Engineer: The target is the ADF-H domain of Drosophila melanogaster twinfilin: EQLAKVFGKAKNGKFRVIKVSIENEQLSCGATAETKKDWERDYDKLIGPLLEKDVPCYILYRLDAKIPLGYSWLLISWTPDTASIRQKMVYASTKATLKTEFGSAYITEELHATTLDECTLEGYR

The starting nanobody, numbered sequentially along its chain, is: QLQLVESGGGLVQAGGSMRLSCAASRNIVFYTMGWHRQAPGKQRELVAKIRGGSADYADSVKGRFTISRDNTKNTVYLQMNSLKVEDTAVYYCAAVAYGDDDPYWGQGTQVTVSS

Computed backbone of the complex, before any changes:
Amino acid sequence: EQLAKVFGKAKNGKFRVIKVSIENEQLSCGATAETKKDWERDYDKLIGPLLEKDVPCYILYRLDAKIPLGYSWLLISWTPDTASIRQKMVYASTKATLKTEFGSAYITEELHATTLDECTLEGYR
Amino acid sequence: QLQLVESGGGLVQAGGSMRLSCAASRNIVFYTMGWHRQAPGKQRELVAKIRGGSADYADSVKGRFTISRDNTKNTVYLQMNSLKVEDTAVYYCAAVAYGDDDPYWGQGTQVTVSS
């Protein structure tokens, strides 16, 4: 499914979380999950299975806090230290494009993580 | 779905030591991991649990057992020292995500402590 359509559905409430990867130097939707409970209870359960030990990705996660455009979102940049230097550079340089394509105004929180502990709800706080 | 496989059980003399392992099919960082045990004719009881760097123990094992985790290997351990005959049980690995009430369970591993 086209990334722009996934982003539109997410902003309309269909998805709690979107995993975004870079494939062939283009942003691609790797996975989505729907809202189950509140954002705190969904967090570990929905984010944990999406993170791969040695493979970077972005996570867009809907917080329940309201903003004029709808709901606020957290962007997690998962860049494990074990990823190749090229992958680290590609994900670092592509983040601005992702924010623009999703809509920078929706992203009210950012987290750069190199360890899984940083990606947990406890780690985010 | 998360799968858990225990190993390391067997026969040991009272006063001895044993280390149990629980291999998970996915990362365990996002779970509270635990060990439970069930002796013949008794209810399954919590032995130890760990989340992040925080561990909790049942009073009956405190000071003798140590739970630990290696997140890079998706493995949880139970180091059991100063074993007693009453520690004889099937030991189960469990994982519970924040906000869930239903744990994932392993198949269990038998620990038998002989006098």
């Amino acid at each position: 499914e086209q990334l722009a359509k996934v982003f539109g559905k997410a902003k309309n409430g269909k998805f709690r979380v979107i995993k975004v990867s870079i494939e062939n130097e283009q942003l691609s939707c790797g996975a989505t999950a729907e809202t189950k409970k509140d954002w705190e209870r969904d967090y570990d359960k929905l984010i944990g299975p999406l993170l791969e030990k040695d493979v970077p990705c972005y996570i867009l996660y809907r917080l329940d806090a309201k903003i004029p455009l709808g709901y606020s979102w957290l962007l997690i940049s998962w860049t494990p230290d074990t990823a190749s230097i090229r992958q680290k550079m590609v994900y670092a340089s592509t983040k601005a494009t992702l924010k623009t394509e999703f809509g920078s105004a929706y992203i009210t929180e950012e987290l750069h993580a190199t360890t899984l502990d940083e990606c947990t709800l406890e780690g985010y706080r | 779905q998360l799968q858990l496989v225990e190993s390391g059980g067997g026969l040991v003399q009272a006063g001895g030591s044993m280390r149990l392992s629980c291999a998970a099919s996915r990362n365990i960082v996002f779970y509270t991991m635990g060990w439970h045990r069930q002796a013949p004719g008794k209810q399954r009881e919590l032995v130890a649990k760990i989340r992040g760097g925080s561990a909790d123990y049942a009073d009956s094992v405190k000071g003798r057992f140590t739970i630990s985790r290696d997140n890079t290997k998706n493995t949880v351990y139970l180091q059991m020292n100063s074993l007693k005959v009453e520690d004889t049980a099937v030991y189960y690995c469990a994982a519970v995500a924040y906000g869930d009430d239903d744990p994932y369970w392993g198949q269990g591993t038998q620990v038998t402590v002989s006098s």

Analyst: All structures and binding changes here are computed predictions, not laboratory measurements.

Engineer: Does Tyr98→Arg, in the binder's CDR3, give the target a stronger partner than the starting design?

Analyst: No, an equivalent one is predicted, so Tyr98 stays. Its ring lies against target Glu40, Arg41 and Leu121. The arginine variant cannot be placed reliably, so contacts don't explain the tie.

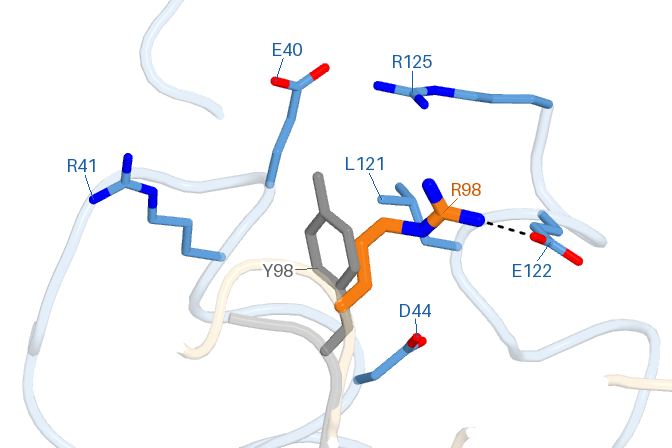
Tyr98→Arg, with the old side chain gray, the new one orange and target residues, including Glu40, Arg41 and Leu121, blue. Here and below, any dashes link polar atoms that lie close in one sampled model; a bond that most other predictions lack is treated as absent in the text.

Engineer: Does Gly52→Ser, in CDR2, push affinity up or down?

Analyst: Slightly up in the prediction, and it is kept. Glycine makes no lasting contact, whereas serine hydrogen-bonds to target Glu122, whose carboxylate probably suits a small hydroxyl donor.

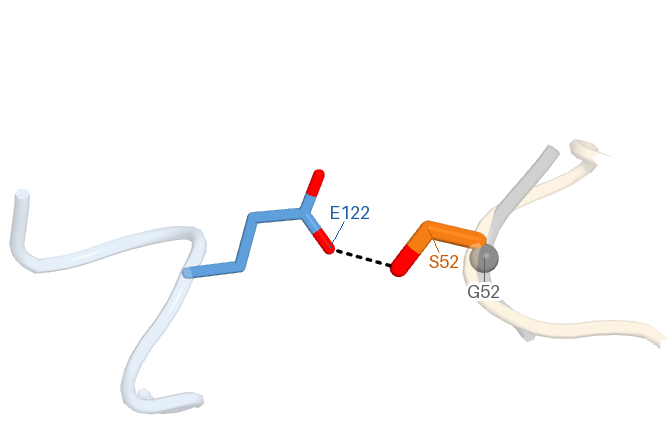
Gly52→Ser beside target Glu122.

Engineer: Would Asp100→Arg, in CDR3, outcompete the best design so far?

Analyst: No, it is expected to lose heavily, so Asp100 stays. Aspartate forms a salt bridge with target Lys45. Reversing the charge probably turns attraction into repulsion, though the variant's placement is uncertain.

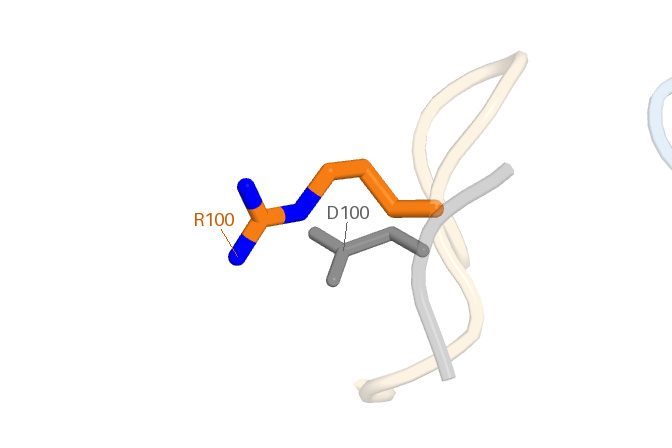
Asp100→Arg, with the old binder laid onto the new pose.

Engineer: Do Asn27→Trp in CDR1 and Pro103→Ile in CDR3 make a stronger partner?

Analyst: Yes, a far stronger one is predicted, and both carry forward. Asn27 rests on target Leu116. Tryptophan keeps that contact, reaches target Lys53 and hydrogen-bonds to the backbone of target Leu51, while binder Val29 gains target Thr120. Neither residue at 103 has a steady contact, which points toward tryptophan, but this round cannot separate the changes.

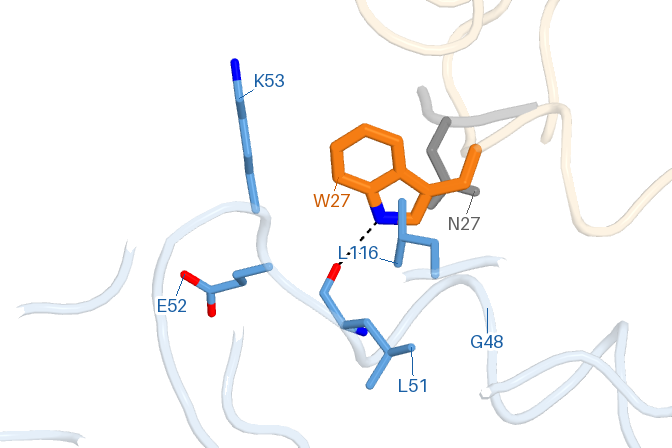
Asn27→Trp among target Leu51, Lys53 and Leu116.

Engineer: Which way does Asp101→Gln, in CDR3, move affinity?

Analyst: Neither way, as modelled, so Asp101 stays. Its salt bridge to target Lys37 disappears, but binder Asp100 takes it over. Asp100 stops resting against target Lys45, which binder Ala97 and Tyr104 now engage, so the loop seems to compensate.

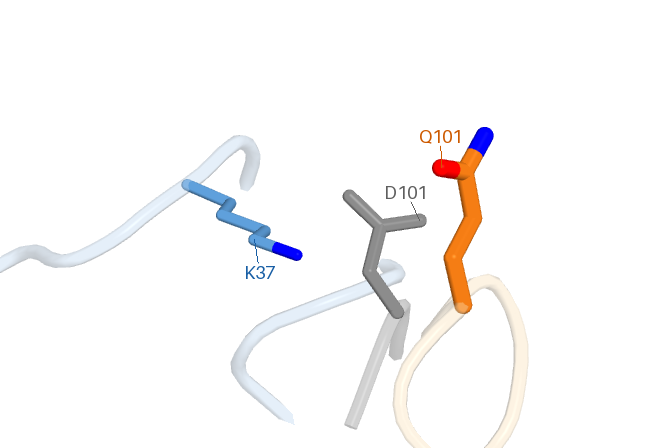
Asp101→Gln with target Lys37.

Engineer: Would Trp27→Asn with Ala97→Pro, in CDR3, outcompete the best design so far?

Analyst: No, it is predicted to lose by a wide margin, and both are dropped. Tryptophan's ring is gone, and proline may distort the backbone where alanine grazes target Lys45. With two changes and no dependable structure, the cause stays open.

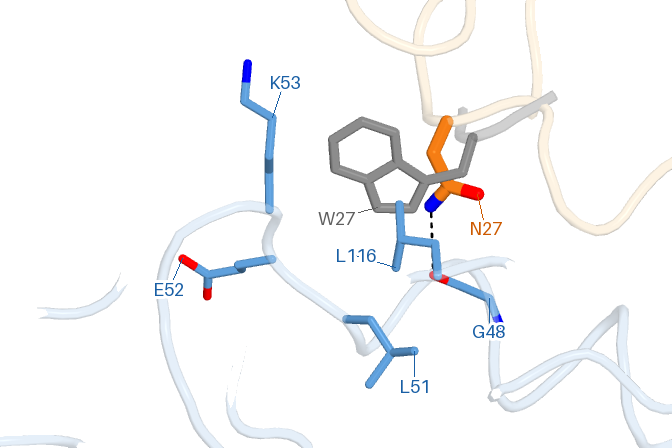
Trp27→Asn with target Leu51, Lys53 and Leu116.

Engineer: Does Val96→Ala, in CDR3, give the target a stronger partner?

Analyst: No, the computed binding is about equal, so Val96 remains. Neither side chain steadily touches the target. Binder Arg51 gains a salt bridge to target Glu122 and binder Ala97 settles against target Lys45, without evident benefit.

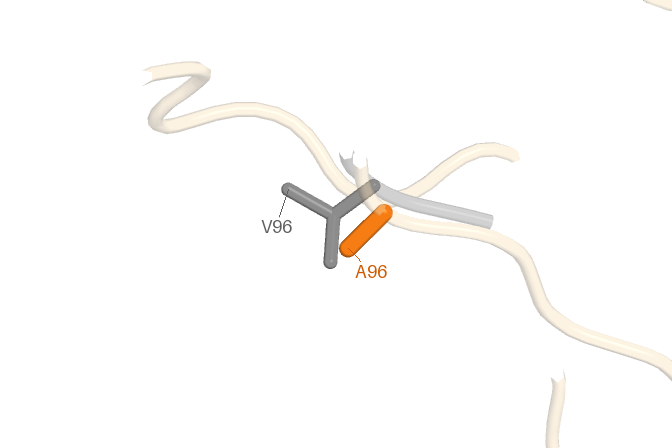
Val96→Ala in the binder.

Engineer: Does Ala97→Val push affinity up or down?

Analyst: Up, by prediction, and valine is kept. Alanine only brushes target Lys45, while valine presses against both Asp44 and Lys45 on the target's helix. Its extra methyl groups probably fill space beside the carbon portions of those charged residues. Binder Arg51 also pairs with target Glu122.

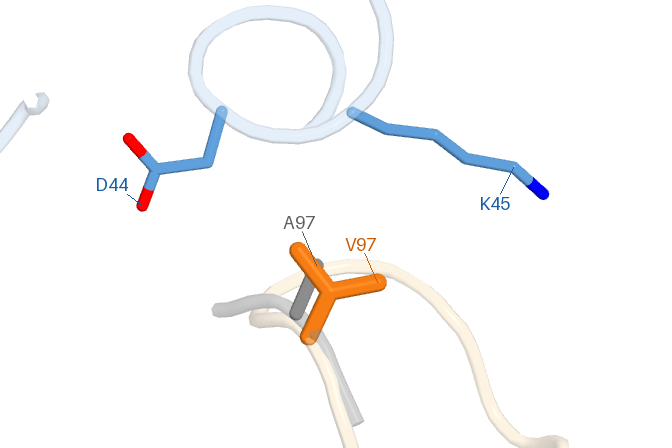
Ala97→Val beside target Asp44 and Lys45.

Engineer: Would Trp27→Asn alone outcompete the best design so far?

Analyst: No, it is expected to lose, so Trp27 stays. Asparagine still touches target Leu116, but bonds to the target's backbone at Gly48 instead of Leu51 and no longer lies against Lys53. Despite some new contacts elsewhere, binder Val29, Arg51 and Ser52 lose target Thr120, Asp44 and Glu122, respectively. This isolates a contribution from tryptophan, which may help seat the whole binder.

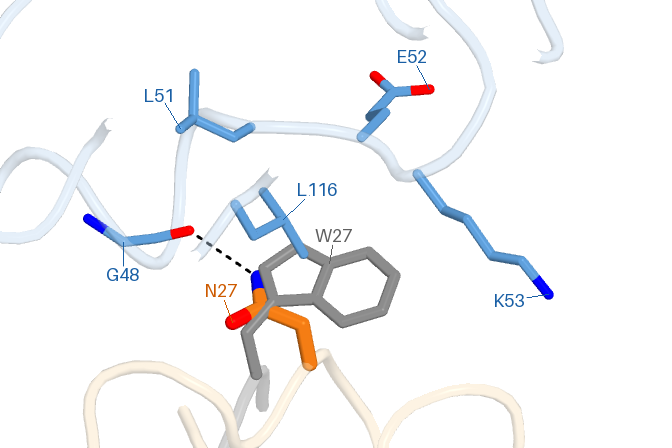
Trp27→Asn with target Gly48, Leu51, Lys53 and Leu116.

Engineer: Does Met33→Leu, in CDR1, together with Ser52→Gly make a stronger partner?

Analyst: No, a slightly weaker one is predicted, and neither is kept. Position 33 has no stable contact either way, while target Glu122 loses its bonds to binder Ser52 and Arg51. That fits serine's earlier small gain, though leucine could contribute.

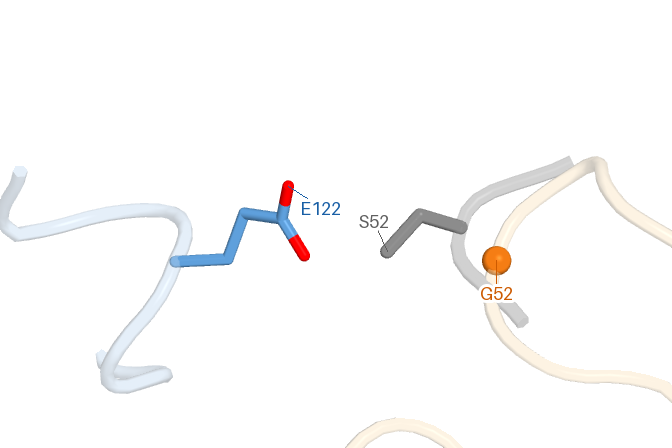
Ser52→Gly beside target Glu122.

Engineer: Where does Phe30→His, in CDR1, take affinity?

Analyst: Far down in the prediction, so Phe30 stays. Its ring nestles among target Asp44, Gly48, Leu51, Cys119 and Thr120. Smaller, more polar histidine probably suits this partly hydrophobic patch poorly, although no trustworthy arrangement emerges for it.

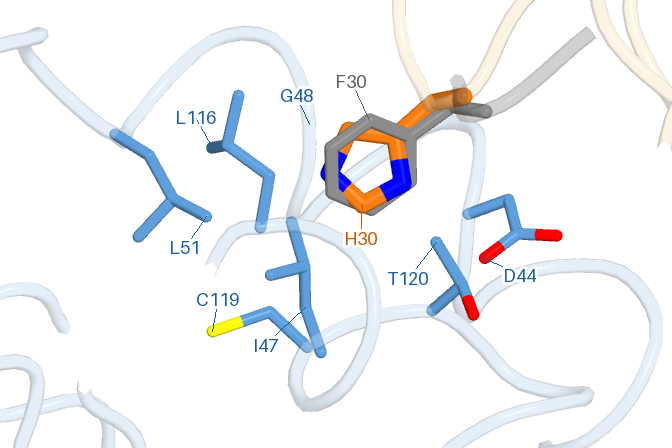
Phe30→His among target Asp44, Gly48, Leu51, Cys119 and Thr120.

Engineer: Would Trp27→Asn plus Val97→Ala outcompete the best design so far?

Analyst: No, a large loss is predicted, and both are discarded. Position 27 retains only target Leu116, and position 97 only target Lys45. Binder Tyr98 also shifts from target Glu40 and Arg41 to Asp44. Each larger residue is favored when tested singly, so both removals probably matter.

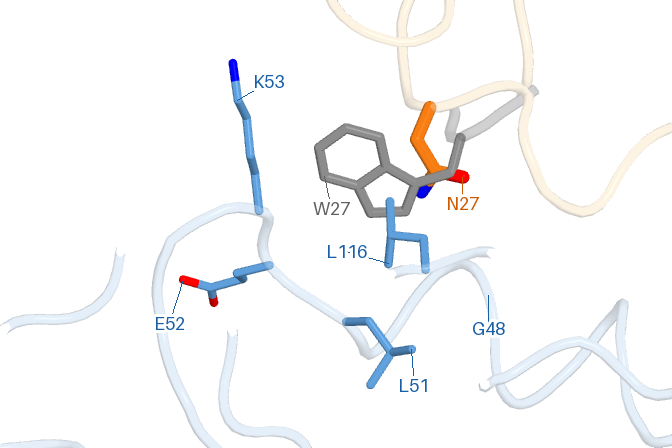
Trp27→Asn near target Leu51, Lys53 and Leu116.

Engineer: Does Arg26→Leu, in CDR1, give the target a stronger partner?

Analyst: Yes, a stronger one as modelled, and it carries forward. Both side chains lean on target Pro49, so the contacts alone don't explain the gain. Leucine may better match proline's nonpolar ring.

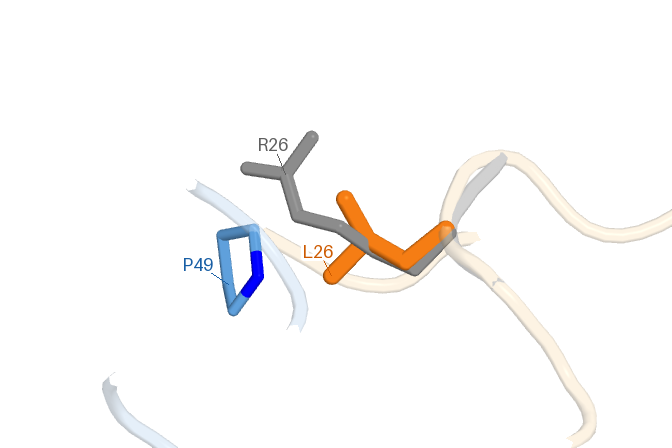
Arg26→Leu beside target Pro49.

Engineer: Does Asp101→Trp raise or lower affinity?

Analyst: It lowers predicted affinity, so Asp101 remains. In this design, neither residue holds a target contact. Binder Asp100 gains a salt bridge to target Lys37 but stops lying against target Lys45. That shift also accompanies the harmless glutamine change, so the cost may instead come from a bulky ring with no partner.

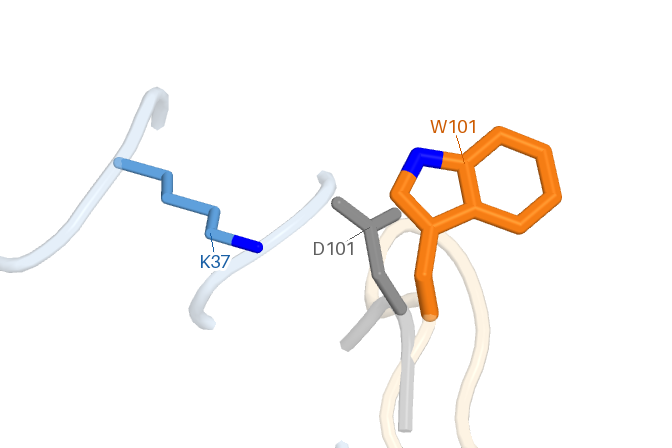
Asp101→Trp with target Lys37.

Engineer: With Leu26 in place, would Trp27→Asn outcompete the best design so far?

Analyst: No, it is again expected to lose, and Trp27 stays. Asparagine hydrogen-bonds to the target's backbone at both Gly48 and Leu51 but misses Lys53, while binder Phe30 loses target Leu51 and binder Arg51 loses target Asp44. Backbone bonds apparently cannot replace the broad ring.

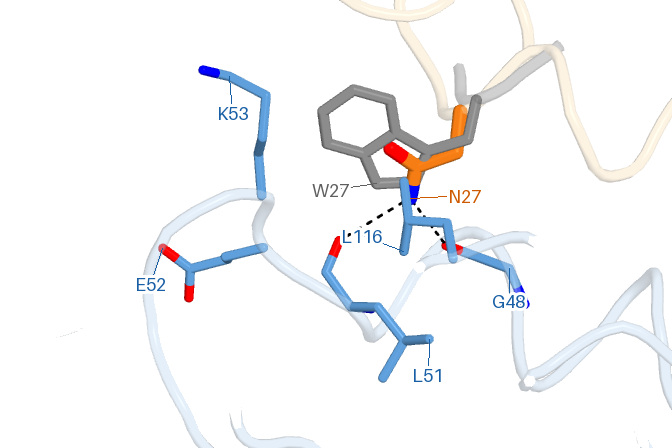
Trp27→Asn among target Gly48, Leu51, Lys53 and Leu116.

Engineer: Does Val97→Ile make a stronger partner?

Analyst: Yes, a stronger one is predicted, and it is kept. Both residues touch target Asp44 and Lys45. Isoleucine's extra carbon may fill that space more fully, extending the trend from alanine to valine.

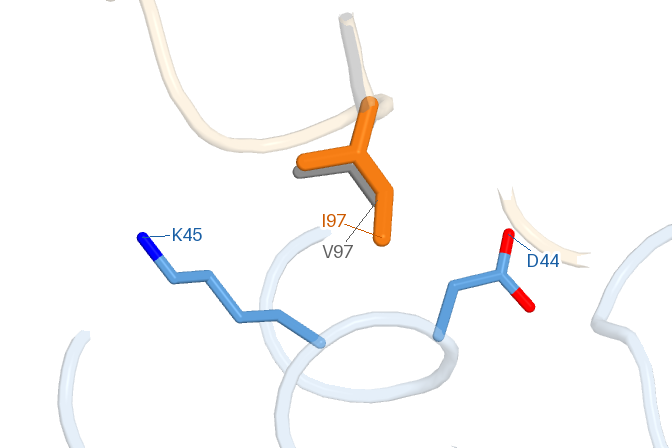
Val97→Ile beside target Asp44 and Lys45.

Engineer: Which design is best overall?

Analyst: The one carrying Arg26→Leu, Asn27→Trp, Gly52→Ser, Ala97→Ile and Pro103→Ile. It is predicted to bind far better than the start, with a confidently modelled interface: QLQLVESGGGLVQAGGSMRLSCAASLWIVFYTMGWHRQAPGKQRELVAKIRSGSADYADSVKGRFTISRDNTKNTVYLQMNSLKVEDTAVYYCAAVIYGDDDIYWGQGTQVTVSS

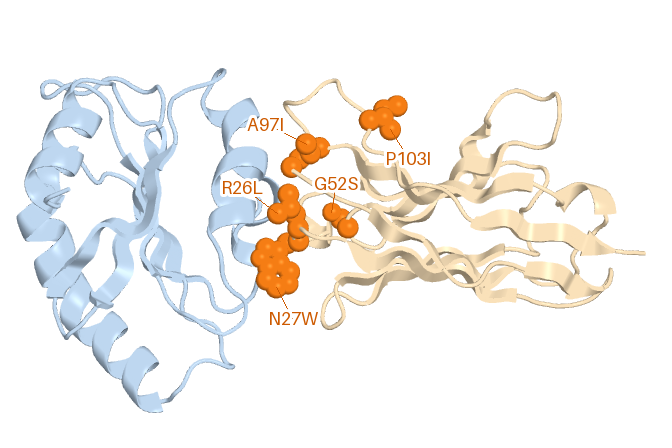
The final complex, with the target pale blue, the binder pale orange and side chains that differ from the start as orange spheres.

Engineer: What does this target want from a binder?

Analyst: The predictions favor a largely hydrophobic CDR1: leucine at 26 against target Pro49, tryptophan at 27 spanning target Leu51, Lys53 and Leu116, and phenylalanine at 30 near target Gly48 and Cys119. Binder Val29 adds contacts but is never varied. In CDR2, they favor serine at 52, which joins binder Arg51 at target Glu122.

In CDR3, they favor a branched hydrophobic residue at 97, with isoleucine the best tried, and aspartate at 100 facing target Lys45. Binder Tyr98 sits in the interface, though arginine fares similarly, and Ile103 has no demonstrated role of its own. They argue against arginine at 100, histidine at 30, asparagine at 27 and tryptophan at 101. Proline at 97 is suspect, but is never tested alone.